The starting design is a 90-residue minibinder modelled against IscA, an iron-binding protein of Fe-S cluster assembly from Nocardioides. All structures and binding effects described here are computed, with none measured.

Target sequence: MLTLTENARDILRKVPHQPELGPGAGLRISRSQAGDGVFLTSLTHAPRRGDEVLDDDGARVFLGPLAAERYDGGRLDARTDPQGRIEFVVRRAS

Starting design: LEYSAFADVPRTPDGKLPRRFLEAVVAHLVGEAPRDRFVVDEFRRDGVTYYEVTAILPDGSREPVYLIFVEDGKLRVRILNQAAVRRVAQ

A model of the two together, with the target as the first chain:
């Protein structure tokens, strides 16, 4: 199971209340379709069919099947950089 | 709203994203919304390459929805209008 830090929970609980995002929004993590083995994270308006949905009291994460496998036992963190931009960091279990 | 999309960004010696990677980012962002309802335009400003994603709404109007760019070696996304993405997805 992917675990969220307190900072990640705080930031992601605010996401559905942002006007440009909407009430179903969350952080989506999935394997790139480019065949490059890369995993992408982004804020999306909804999960895709087949995503595993984690809801930690309003903090939503949508995991594609390959991401759910890769980040099982991992940790998701979030922080704000000096310019006020959000940075999401996801780490595998090690 | 602007955030860093966490990914290992491909090498871009000319400052441009590979086409397949850009398409994978767009597909990731728009989810199940029909891909043919989105167009991507590239432009440069102050030495930075930007990719603007525009939704074509059912009434034929066009709304910029995302700005994708690389800055400080990180893939960044600025959300311009995610509500338009939801409308296209319906």
């Amino acid at each position: 199971m992917l675990t969220l830090t307190e900072n990640a929970r705080d930031i992601l609980r605010k996401v559905p209340h942002q006007p440009e995002l909407g009430p179903g929004a969350g952080l989506r993590i999935s394997r790139s379709q480019a065949g490059d083995g890369v995993f992408l994270t982004s804020l999306t308006h909804a999960p895709r069919r087949g995503d595993e949905v984690l809801d930690d009291d309003g903090a939503r994460v949508f995991l594609g099947p390959l991401a759910a496998e890769r980040y099982d036992g991992g940790r998701l963190d979030a922080r704000t950089d000096p310019q006020g931009r959000i940075e999401f960091v996801v780490r595998r279990a090690s | 709203l602007e955030y860093s999309a966490f990914a290992d960004v491909p090498r871009t010696p000319d400052g441009k994203l590979p086409r397949r990677f850009l398409e994978a980012v767009v597909a990731h962002l728009v989810g199940e919304a029909p891909r043919d309802r989105f167009v991507v335009d590239e432009f440069r400003r102050d030495g930075v390459t930007y990719y603007e994603v525009t939704a074509i709404l059912p009434d034929g109007s066009r709304e910029p929805v995302y700005l994708i760019f690389v800055e400080d070696g990180k893939l960044r996304v600025r959300i311009l209008n995610q509500a338009a993405v939801r409308r296209v997805a319906q």

The binder's first strand pairs with the target's strand at I86. Its first helix lies over the target's L40, with binder H28 hydrogen bonding to S30 and S42. Binder strands 4 and 5 face the target's R85 and E87, while the second helix meets the target's loops at L21 and H45. Each trial makes substitutions in the incumbent, the best design so far.

## Trial 1: D8E and E52V

The binder with D8E and E52V is predicted to match the incumbent. Loop residue 8 only grazes the target's V38 with either acid, and position 52 in strand 3 has no stable contact before or after. Neither substitution is kept.

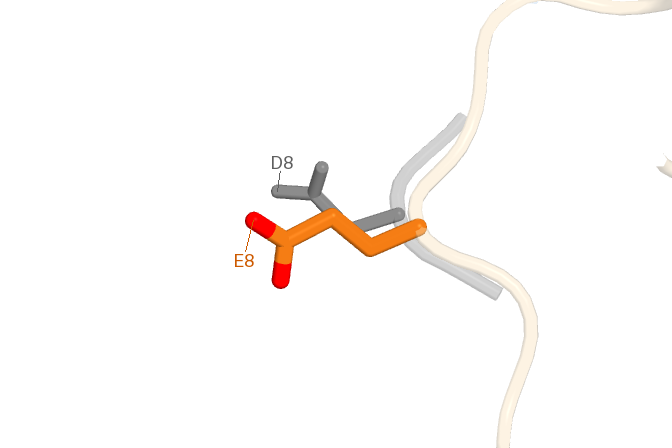
D8E, with no target residue near enough to draw; close-ups show old side chains in gray, new ones in orange and target residues in blue. These views use one predicted model apiece and draw its polar contacts as dashes; the description keeps to bonds found in a majority of the models.

## Trial 2: R76K and I79L

Together, R76K and I79L hinder predicted binding. Both lie in strand 5. Lysine keeps a positive charge beside the target's R85 while giving up arginine's packing against it. Leucine still touches the target's E20 and L21 but loses L43. Thinner packing at either site could explain the decline, and the pair is dropped.

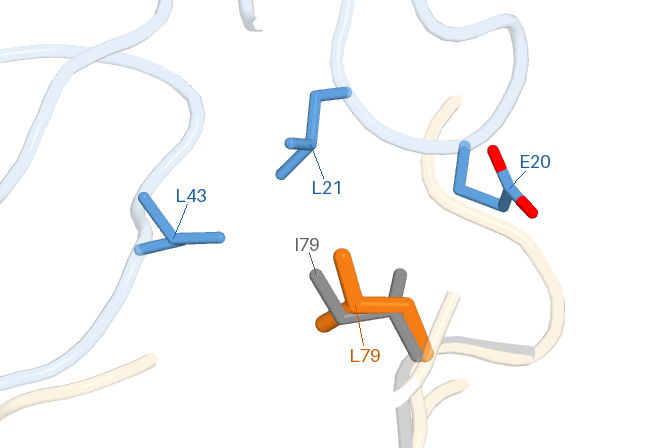
I79L beside the target's E20, L21 and L43.

## Trial 3: F6K and I79K

F6K with I79K is predicted to weaken binding greatly, and the variant has no reliable placement on the target. In the incumbent, F6 in strand 1 rests on the target's T41 and V90, and I79 on E20, L21 and L43. Charged lysines probably suit these largely nonpolar contacts poorly. Both are discarded.

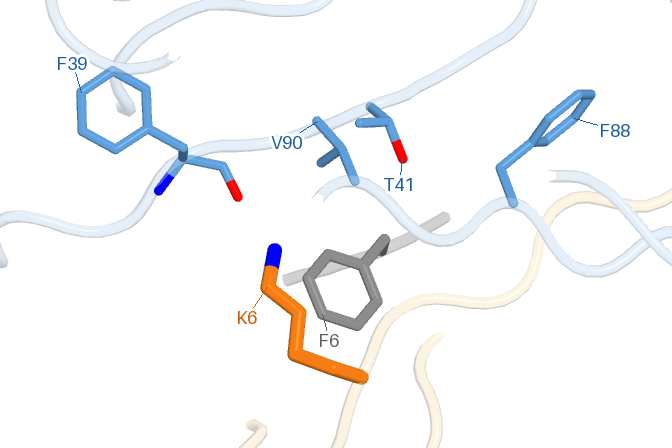
F6K, with the variant laid onto the earlier pose, near the target's F39, T41, F88 and V90.

## Trial 4: D8V and E32R

With D8V and E32R, binding is expected to decrease. Position 8 still just brushes the target's V38. The binder's loop residue E32 lies against the target's R48 and R49 and hydrogen bonds to the R49 backbone, whereas arginine hardly reaches them. Repulsion among the three arginines is a plausible cause. The incumbent stays.

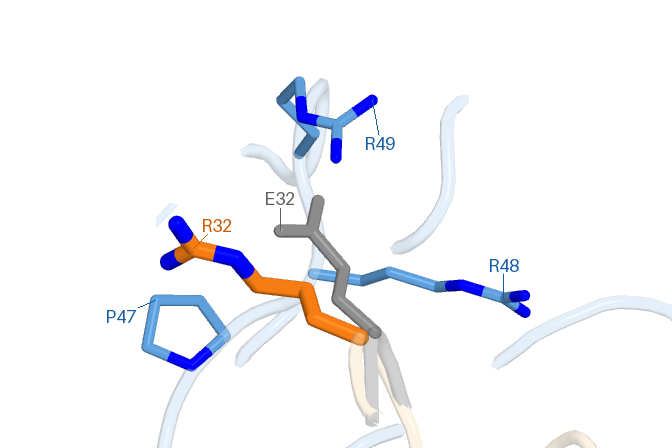
E32R near the target's P47, R48 and R49.

## Trial 5: L1N and G31E

Once L1N and G31E are in the sequence, predicted affinity is much lower, and no dependable binding arrangement emerges. Asparagine removes the leucine that packs against the target's E20 and L21. Glutamate replaces a loop glycine at the edge of the target's R48, possibly straining the backbone. Either could be responsible, and neither is kept.

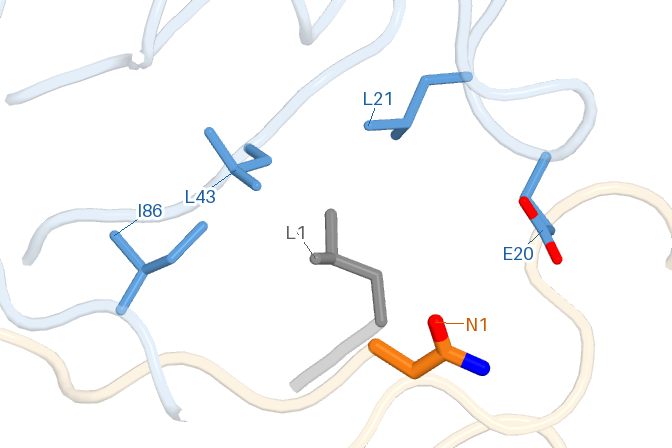
L1N with the target's E20, L21, L43 and I86.

## Trial 6: E32D and R76W

The binder with E32D and R76W is predicted to outbind the incumbent. The shorter aspartate preserves glutamate's contacts and adds a salt bridge to the target's R48. Tryptophan still packs on the target's R85, but without a like charge, and aromatic rings generally sit well against arginine. Both may contribute, and this variant becomes the incumbent.

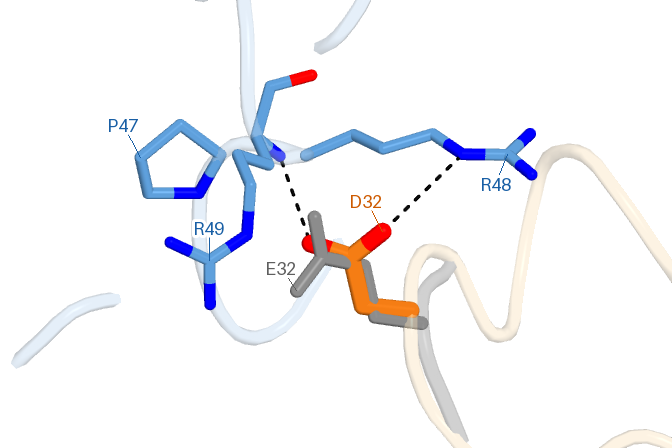
E32D beside the target's P47, R48 and R49.

## Trial 7: Y3I, S4N and W76Y

Y3I, S4N and W76Y together help predicted binding. In strand 1, isoleucine keeps the target's hydrophobic L43, I86 and F88, but loses tyrosine's contact with S42 and its hydrogen bond to the L43 backbone. N4 pairs with the target's I86 as serine did, and Y76 stays on its R85. The contacts do not explain the gain, though isoleucine's preference for strands may help. All three carry forward.

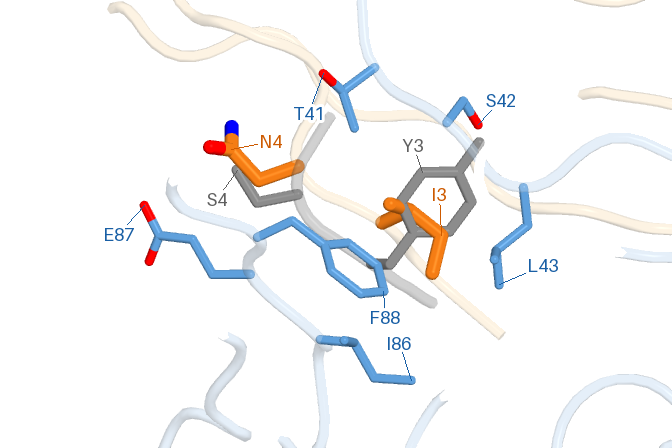
Y3I and S4N along the target's T41, S42, L43, I86, E87 and F88.

## Trial 8: D8E and Q82M

D8E with Q82M is predicted to strengthen binding. Binder E8 has no lasting contact. In helix 2, methionine gives up glutamine's hydrogen bonds to the target's L43 and H45 backbone, but adds L43 to its packing against L21, T44 and H45. Binder R86 also gains hydrogen bonds to the target's G22 and H45 backbone. Since D8E was part of a neutral pair in trial 1, methionine is the likelier contributor. Both join the incumbent.

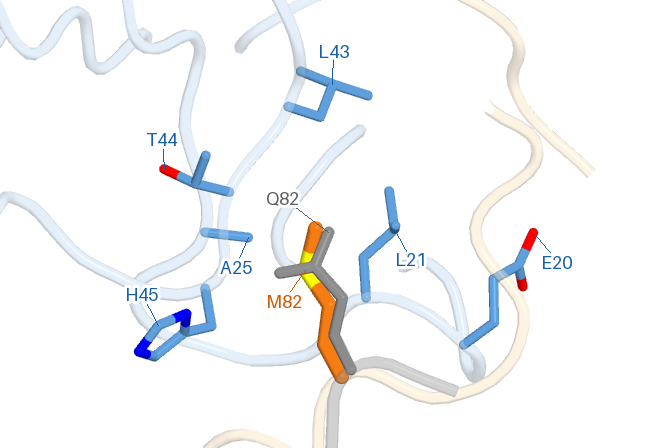
Q82M among the target's E20, L21, A25, L43, T44 and H45.

## Trial 9: A24P, D32P and M82V

With A24P, D32P and M82V, binding is expected to fall sharply. P24 loses the target's A34 and may distort helix 1, where H28 also sheds hydrogen bonds. P32 forfeits the salt bridge and hydrogen bond to the target's R48 and R49. The shorter V82 no longer reaches the target's L43 or T44. These losses cannot be separated, and all three substitutions are dropped.

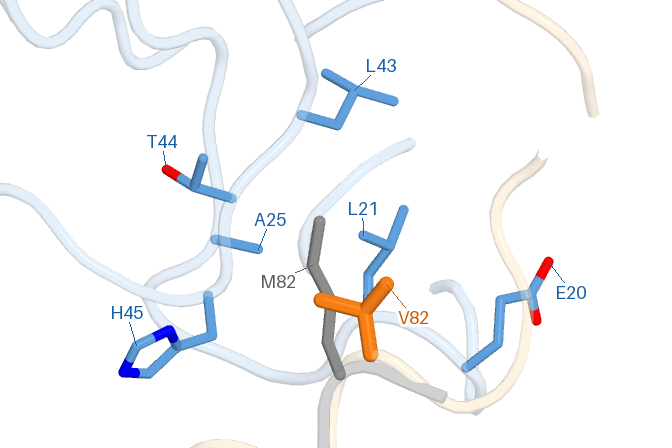
M82V among the target's E20, L21, A25, L43, T44 and H45.

## Trial 10: K74R and A89G

With K74R and A89G in place, predicted affinity is essentially unchanged. Either basic residue at position 74 in strand 5 forms a salt bridge with the target's E87. Glycine near the binder's end removes only a glancing contact with the target's H45. The incumbent stands.

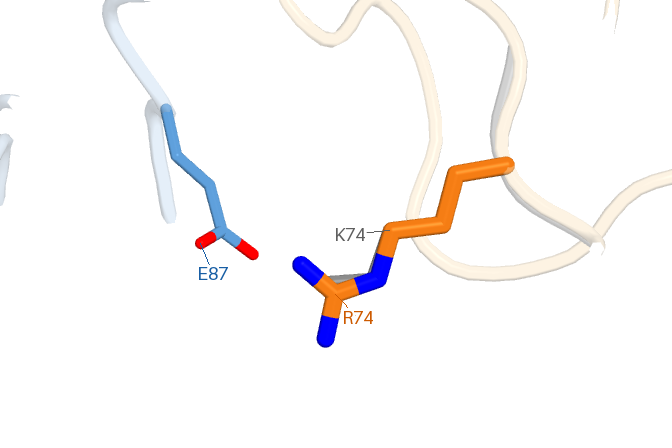
K74R facing the target's E87.

## Trial 11: F6Y, E71M and K74R

The binder carrying F6Y, E71M and K74R is predicted to match the incumbent. Position 6, by now only loosely engaged, gains a backbone hydrogen bond to the target's T41. Methionine in strand 4 loses the salt bridge to the target's R85, while R74 keeps the one to E87. The lost bridge may be dispensable or offset. None is adopted.

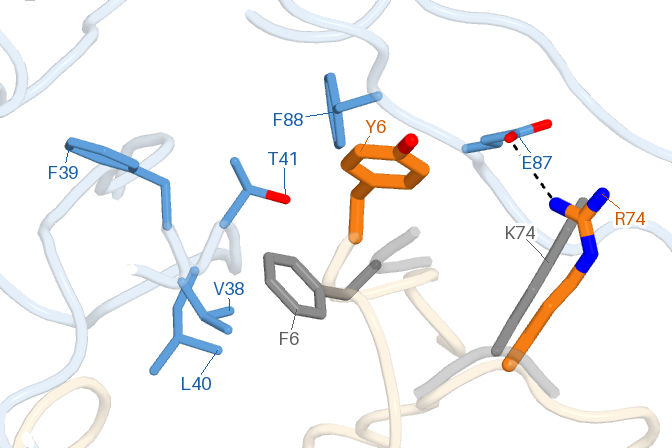
F6Y and K74R with the target's V38, F39, L40, T41, E87 and F88.

## Trial 12: F69N and L80I

F69N with L80I is binding-neutral in the prediction. Asparagine in strand 4 removes a faint contact with the target's R85, and loop position 80 skims the target's E20 with either side chain. Both sites appear peripheral, and the pair is set aside.

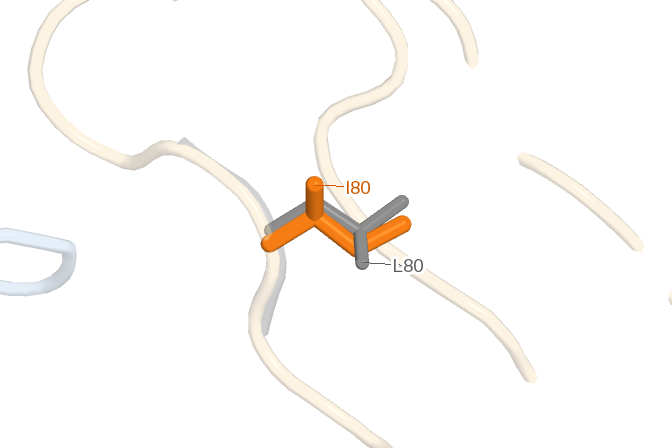
L80I, with no target residue close enough to draw.

## Trial 13: R20E, V25R and M82H

R20E, V25R and M82H are predicted to leave binding about the same. In helix 1, glutamate loses the hydrogen bond to the target's A34 backbone, while R25 keeps L40 and adds hydrogen bonds to T41 and S42. H82 trades packing on the target's L43 for hydrogen bonds to the L21 and H45 backbone. Gains and losses may cancel, and the incumbent remains.

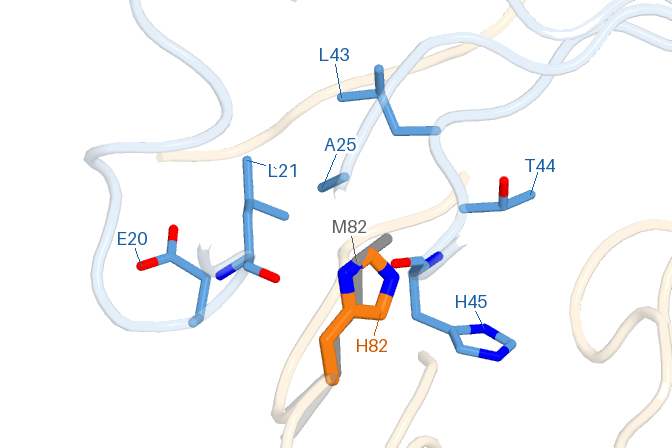
M82H among the target's E20, L21, A25, L43, T44 and H45.

## Trial 14: V30E and Y76R

With V30E and Y76R, binding is expected to decrease greatly. Position 30 in helix 1 has only a marginal contact with the target's H45 either way. Arginine at 76 restores the like charge beside the target's R85, a likely penalty, although the new glutamate could also disturb the helix. Both are discarded.

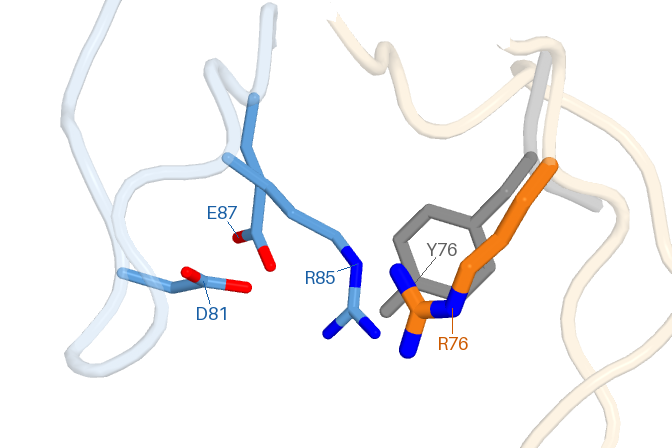
Y76R near the target's D81, R85 and E87.

## Trial 15: G31A, F69N and L80I

Once G31A, F69N and L80I are present, predicted affinity stays level. The last two repeat trial 12. Alanine gains packing and a backbone hydrogen bond with the target's R48, while binder D32 loses its salt bridge there and hydrogen bonds to the target's H45. The loop seems able to exchange one contact for another. Nothing carries forward.

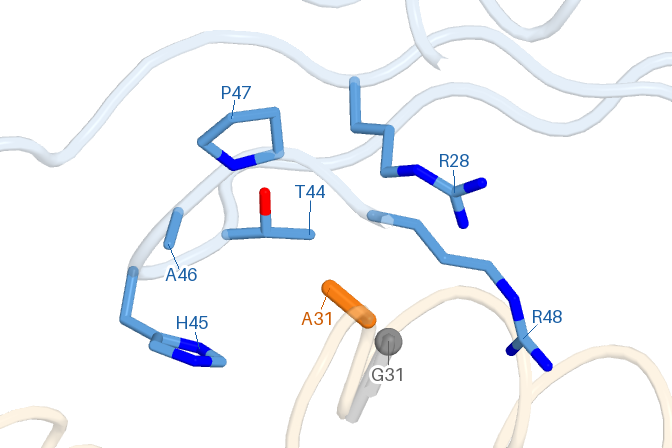
G31A near the target's R28, T44, H45, A46, P47 and R48.

## Trial 16: D32E, Y76R and M82Q

The binder with D32E, Y76R and M82Q is predicted to underperform the incumbent by a wide margin. All three restore starting residues. E32 bridges to the target's R49 instead of R48, R76 again crowds the target's R85 with positive charge, and Q82 loses packing on the target's L43. The echo of trial 14 points toward position 76 without isolating it. The reversions are dropped.

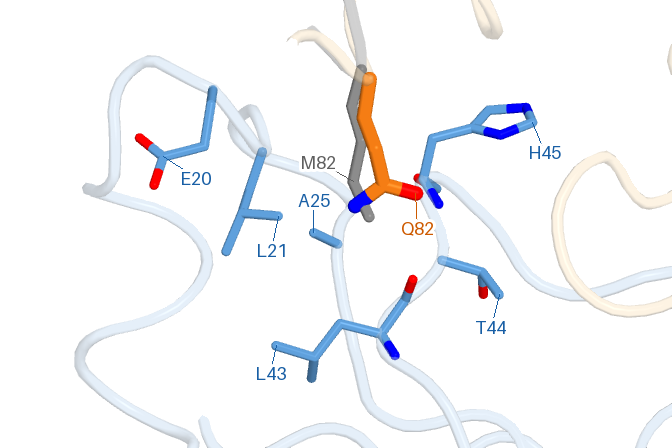
M82Q among the target's E20, L21, A25, L43, T44 and H45.

## The final design

The best design comes from trial 8 and carries Y3I, S4N, D8E, E32D, R76Y and Q82M. It is predicted to bind far better than the start.

Final sequence: LEINAFAEVPRTPDGKLPRRFLEAVVAHLVGDAPRDRFVVDEFRRDGVTYYEVTAILPDGSREPVYLIFVEDGKLYVRILNMAAVRRVAQ

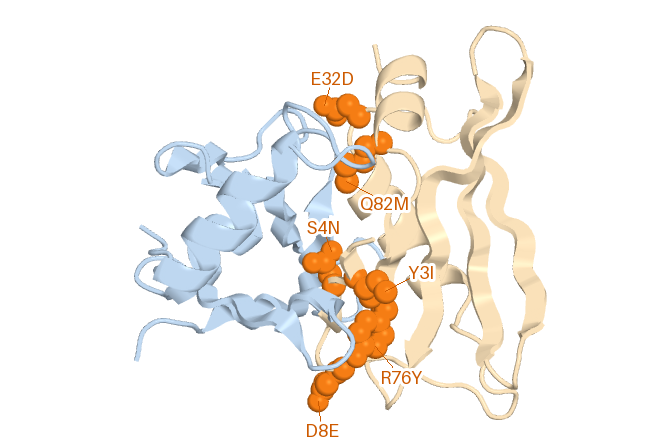
The final complex, with the target in pale blue, the binder in pale orange and side chains that differ from the start as orange spheres.

Its modelled interface is confident, although here binder I3 pairs with the target's I86, a role that position 4 held earlier.

## What this target wants

The predictions favor a binder strand paired at the target's I86, with hydrophobic isoleucine at position 3, and a helix that sets F21 and V25 on the target's L40. Binder H28 anchors that helix at the target's R28, S30 and S42, though it is never varied.

Around the target's arginines, the predictions favor an aromatic residue at 76 against R85 and an acid at 32 beside R48 and R49. The target's E87 pairs with either lysine or arginine at 74. Its L21 and L43 patch suits isoleucine at 79 and a side chain with reach at 82, either methionine or, in one combination, histidine.

Because substitutions always come in groups, the cautions are inferences. The predictions disfavor positive charge at 32 or 76, lysines at 6 and 79, prolines at 24 and 32, a short side chain at 82, and asparagine at 1 combined with glutamate at 31.